Scientist: The target is a bacterial four-helix bundle protein: MKKEISSFEDLVVFQKAYKLSLKLHKLTLSMPKEEQYGLASQIRQASKSICANIAEGFGKQSVSTAEFKRFILIAMGSADEMRVWLRYCFDLGYLNEKTWVDFRNNYQDIAKMLKGLHKSWS

The starting minibinder is: MTLKEVGLEIFKYLWLSSGLEDVLDFAIEKMKKYEGDDKKEVLEKFKEAKESENQLSELIFILFEILD

The predicted pose of the binder on its target:
């Protein structure tokens, strides 16, 4: 059952990144108060940056290939940044191993989708 | 068309699609038309991914193997 793409909100990669960002927003609210201006803030910022840059890239895809690919690279960098923050969450005891691996794998998938897209877009 | 070129087309289709089932159907149809020694192996991987509980992760894994 095909659905026409009418907005960045329809994109598989956006929906995945957005759902993850909502989960992490909620999860970070329960982190220690000391982290609310540190690790928790970094996580909320990076996870939402992925979504914002995907949306900006979508808006450029039919206008400027160079700008499209630039925003995709920025989103990819933020997905890689998330993997760093999630490792800290595990090593500092804020996430158990199963939860950490699940988030890590999801952000790896996002980064890989964006890398493949960047490589495929002429 | 090389296997890498097929993989790139599937990545582009993934961006243009709102559903994973559609992407996997597209990949399977592209692989049916692909002519190479590795056709049967790769086609079966996409078919298995379509039946997986983790369709996106399996799709991405196959595509990255193709592009390596």

Every structure and every rise, fall or lack of change in binding here is computed, not measured.

The first trial is Y13→F, at a binder tyrosine that only grazes target K2. What happens?

Colleague: Computed binding holds level. F13 has no lasting contact, and binder L16 loses target W121, apparently at little cost. The starting design remains the parent sequence, the best so far.

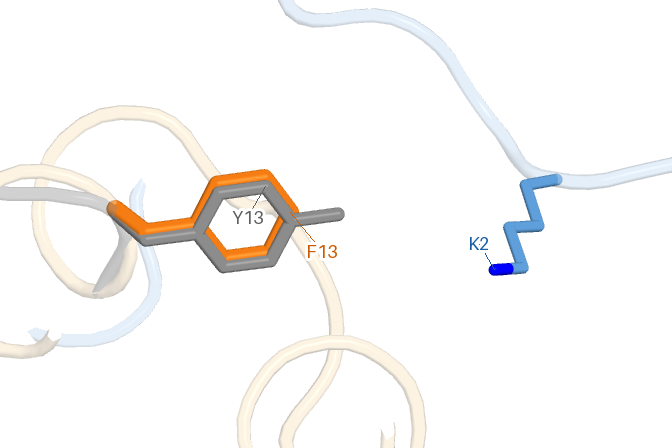
Y13→F beside target K2, with the old side chain gray, the new one orange and target residues blue. In every panel, a dashed line is a polar contact in that particular model; the text counts only contacts that most of the models share.

Scientist: What about L8→H + L14→V + I60→E? Binder L8 rests against target K119 and S120, L14 against target V12 and M113, and I60 against target K112 and M113.

Colleague: Computed binding goes down sharply, and no reliable complex is predicted. Shrinking one hydrophobic neighbor of target M113 and charging another may spoil that patch, though no single replacement can be blamed.

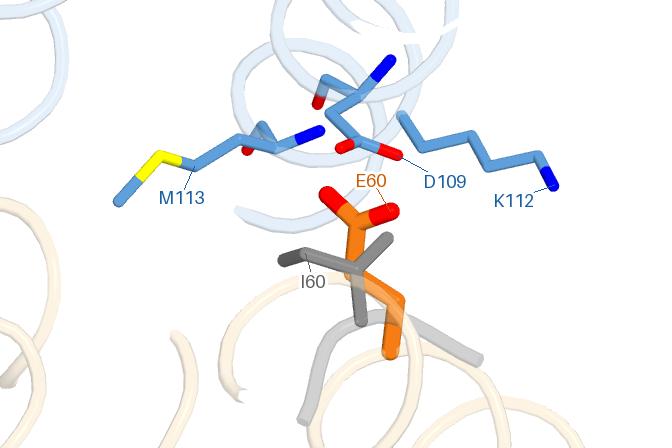
I60→E with target D109, K112 and M113.

Scientist: Binder L20 brushes target V12, and S57 hydrogen-bonds to target D109. How does L20→E + S57→T fare?

Colleague: There is no real change in computed binding. Threonine retains a hydroxyl, keeping the hydrogen bond while packing against target D109. E20 stays peripheral, and binder L16 loses target W121.

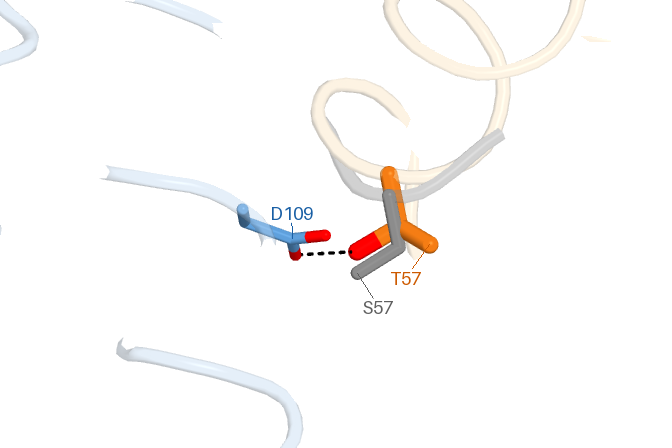
S57→T beside target D109.

Scientist: And S17→Y + D22→W? The binder's loop residue S17 skims target I5, D10 and V12, while D22 leans on target K2.

Colleague: Computed binding stays about the same. Y17 meets target K2 and E4, W22 meets target M1 and K2, and backbone hydrogen bonds form nearby. The contacts don't explain why this brings no gain.

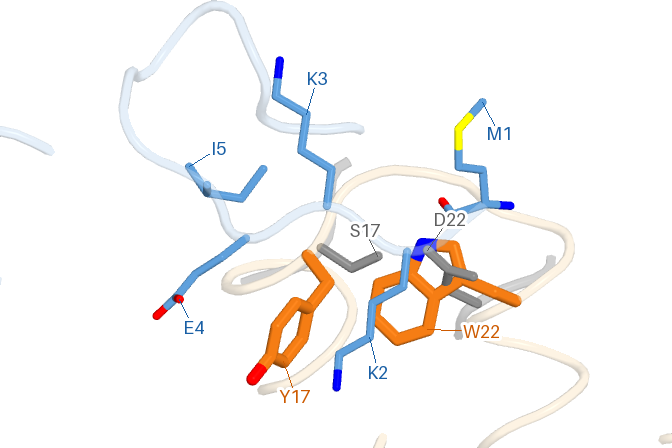
S17→Y + D22→W with target M1 through I5.

Scientist: Take Y13→D + W15→V + S18→R. Binder Y13 grazes target K2, and S18 touches target D10. W15, on the binder's first helix, nestles among target L11, V13, I54, F58, F68, I72, L117 and W121, and hydrogen-bonds to Q61.

Colleague: Computed binding goes down steeply, leaving no trustworthy placement for the binder. Valine is probably too small for that hydrophobic pocket, and its side chain cannot hydrogen-bond. The two new charges may also contribute.

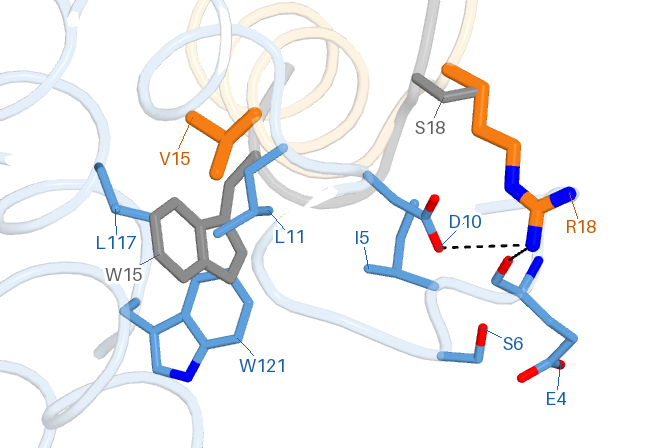
W15→V + S18→R with target residues including D10, L11, L117 and W121.

Scientist: What does D22→K do, reversing the binder's charge next to target K2?

Colleague: It leaves computed binding essentially unchanged. K22 only brushes target M1, K2 and K3, suggesting that charge matters little at this edge.

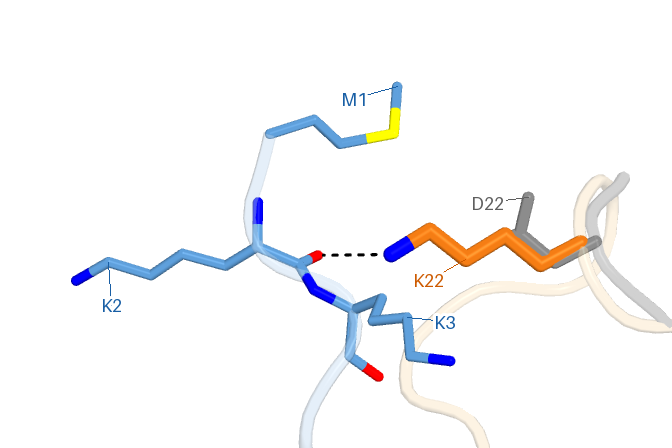
D22→K near target M1, K2 and K3.

Scientist: In L16→Y + E48→K, the binder's leucine starts against target W121, while its third-helix glutamate has no stable partner on the target.

Colleague: Computed binding is comparable to that of the parent sequence. Y16 keeps the leucine's contact, and K48 still makes none, which may be why. Binder W15 adds packing against target Q61. No replacement has been carried forward.

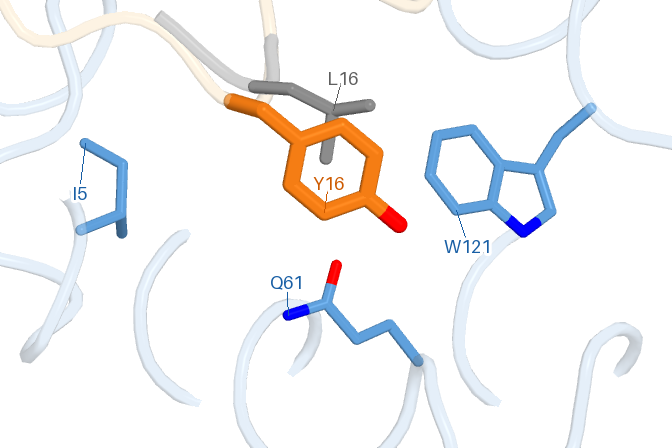
L16→Y with target I5, Q61 and W121.

Scientist: F64, on the binder's fourth helix, lies against target K112 and K115. What comes of F64→D?

Colleague: Computed binding goes up by a large margin. D64 still packs against target K112 and forms salt bridges with both lysines. A carboxylate likely suits this positive patch better than an uncharged ring does. This becomes the parent sequence.

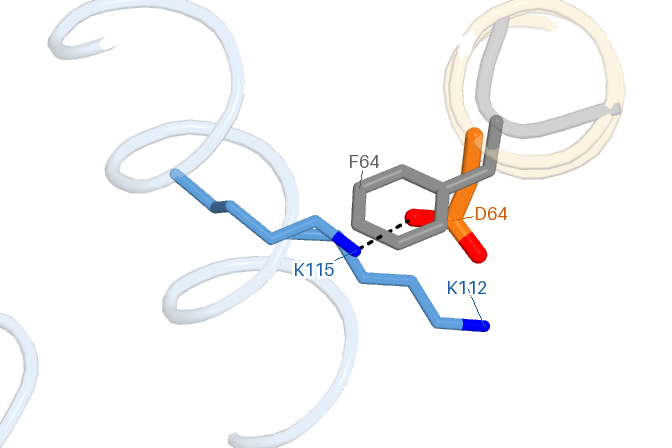
F64→D with target K112 and K115.

Scientist: Now Y13→W + W15→T + D64→E. In this parent sequence, Y13 hydrogen-bonds to target K2, W15 fills its pocket, and D64 bridges the two target lysines.

Colleague: Computed binding goes far down, with no dependable model of the complex. Glutamate preserves the charge, so small, polar threonine in the tryptophan's pocket is the likeliest cause, although the trial doesn't isolate it.

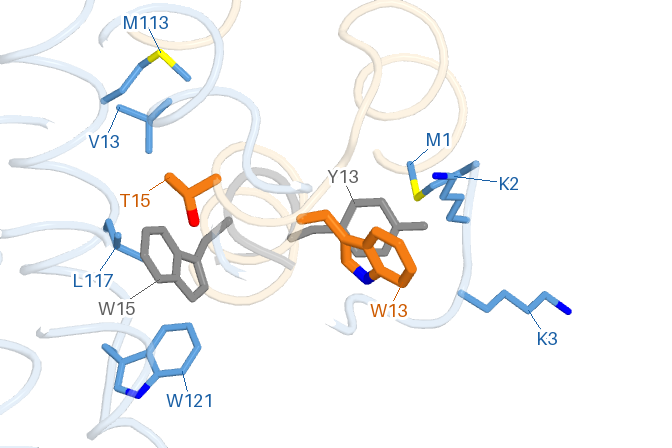
Y13→W + W15→T with target residues including K2, V13, L117 and W121.

Scientist: On the binder's first helix, L8 touches target K119 and S120, and F11 covers target G116. What about L8→K + F11→M?

Colleague: Computed binding goes up, and both join the parent sequence. K8 keeps target S120, while M11 reaches target G116, L117 and S120. Flexible methionine may fit this helix surface better than a rigid ring, but the pair shares the credit. Elsewhere, binder S17 gains a backbone hydrogen bond with target V12, and binder K12 and L67 gain packing. Losses include the salt bridge from binder D64 to target K112.

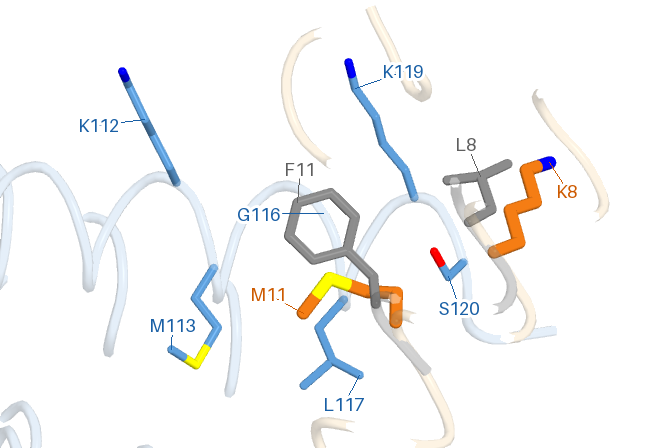
L8→K + F11→M with target residues including G116, L117, K119 and S120.

Scientist: And L16→M + L20→V + F61→N? Binder L16 now only skims target K2, I5, L11, F58 and Q61. Binder L20 brushes target V12, and F61 has no lasting contact.

Colleague: With these, computed binding goes up, so all three are kept. M16 settles against target I5 and F58, V20 against target V12, and N61 hydrogen-bonds to target K112, though binder L56 loses target K16. Closer hydrophobic fit and a polar partner for the lysine could both help.

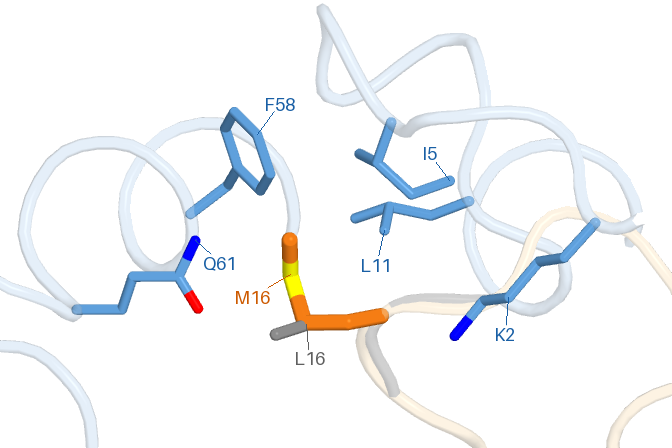
L16→M with target K2, I5, L11, F58 and Q61.

Scientist: The binder's C-terminal D68 hardly reaches target K119. What follows from D68→Q?

Colleague: Computed binding barely moves. Glutamine makes the same glancing contact, probably too loose for the lost charge to matter, and D68 stays.

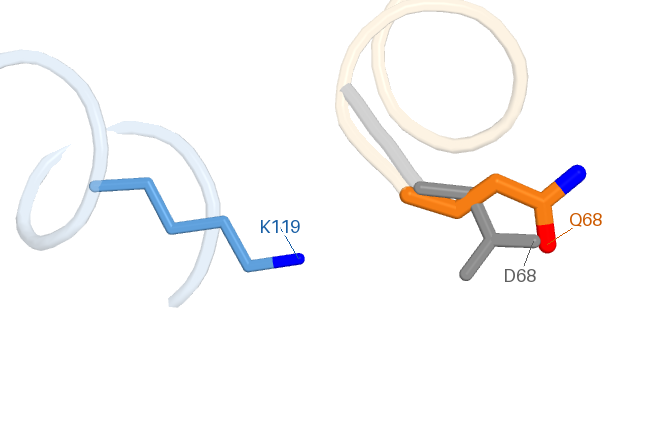
D68→Q near target K119.

Scientist: Consider L14→R + V20→I + D64→S. Binder L14 sits against target M113 and V20 against target V12, while D64 touches target K112 and pairs with target K115.

Colleague: Computed binding goes down heavily, and the binder's position becomes uncertain. Arginine brings charge to a hydrophobic contact, and serine cannot form the salt bridge. Either could be responsible, as could the bulkier isoleucine.

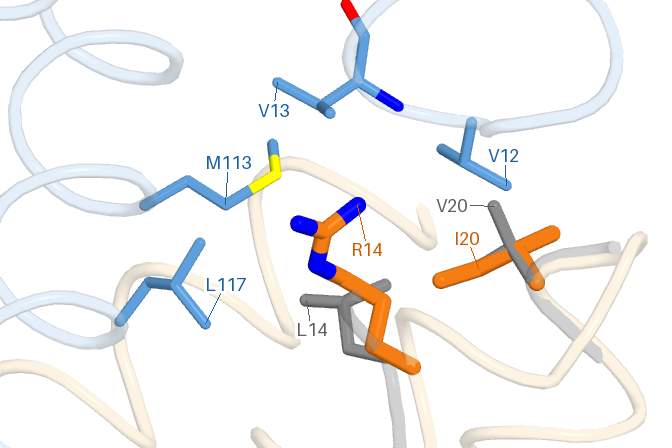
L14→R + V20→I, overlaid on the parent sequence's pose, with target V12, V13, M113 and L117.

Scientist: Binder S17 shares a backbone hydrogen bond with target V12. How does S17→M turn out?

Colleague: Computed binding goes down. M17 lies against target K3, the backbone bond disappears, and binder M16 loses target I5 and F58. The longer side chain may shift the loop. Size alone is a doubtful explanation, since tyrosine was tolerated in an earlier trial, before those contacts had formed.

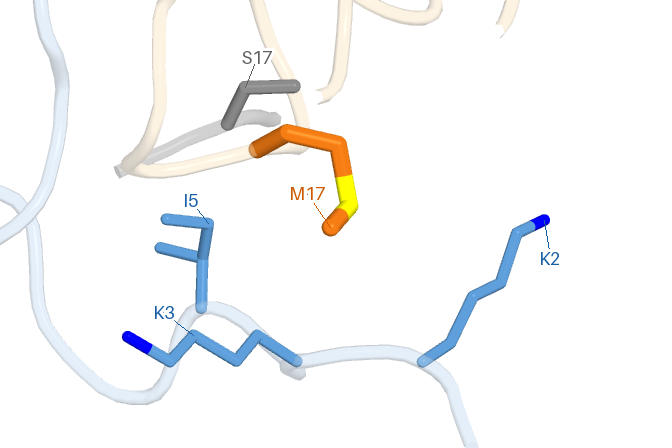
S17→M with target K2, K3 and I5.

Scientist: What about D22→I, where the binder's aspartate rests on target K2?

Colleague: Computed binding is about even, and I22 only grazes that lysine. Like the tryptophan and lysine variants, this points to a tolerant position. The parent sequence stands.

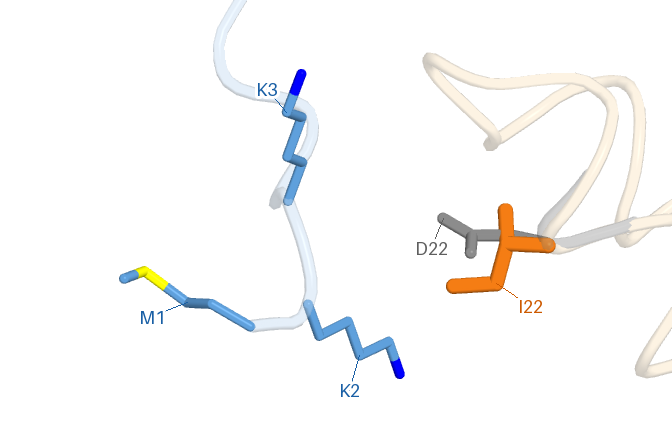
D22→I near target M1, K2 and K3.

Scientist: Binder L67 covers target G116, and its backbone hydrogen-bonds to target K119. What does L67→Y do?

Colleague: It sends computed binding down. Y67 packs against target G116 and K119 and hydrogen-bonds to target S120, while binder L56 regains target K16. Losing the backbone bond might outweigh these additions, but the contacts don't settle it.

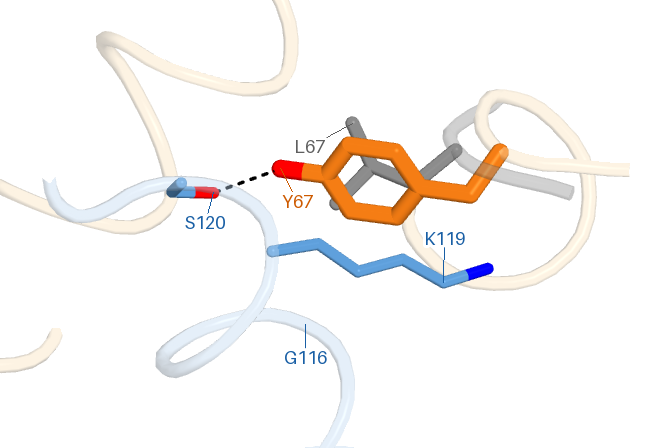
L67→Y with target G116, K119 and S120.

Scientist: Which design comes out best overall?

Colleague: The predictions favor the one carrying L8→K + F11→M + L16→M + L20→V + F61→N + F64→D. Its interface is confidently modelled, and its computed binding is far above that of the start.

Its sequence is: MTLKEVGKEIMKYLWMSSGVEDVLDFAIEKMKKYEGDDKKEVLEKFKEAKESENQLSELINILDEILD

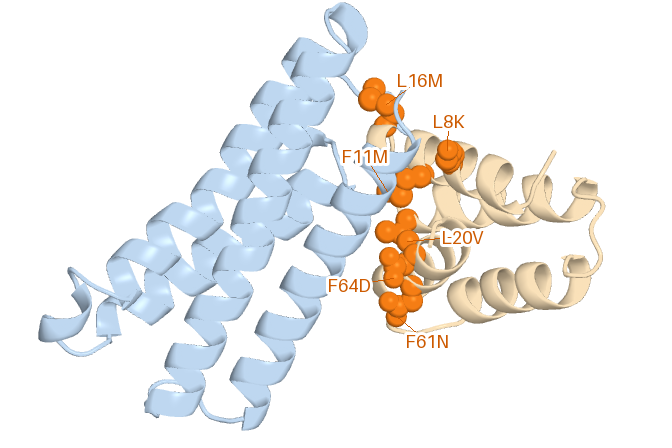
The final complex, with the target pale blue, the binder pale orange and side chains that differ from the start as orange spheres.

Scientist: So what does this target want from a binder?

Colleague: The predictions favor a hydrophobic center with polar partners alongside. Binder W15 fills the aromatic and aliphatic pocket and hydrogen-bonds to target Q61, while binder L14, L56 and I60 surround target M113. Methionines at binder positions 11 and 16 and valine at 20 extend the packing, although each is favored only in combination with other replacements.

The clearest single preference is aspartate at binder position 64, facing target K112 and K115. Nearby, a small hydroxyl side chain at 57 hydrogen-bonds to target D109, and asparagine at 61 to target K112.

The predictions also favor keeping binder S17 and L67, with their backbone hydrogen bonds, over methionine and tyrosine respectively, while positions 22 and 68 seem indifferent to the replacements tried. They disfavor the combinations that shrink binder W15 or put charge at 14 or 60, beside target M113.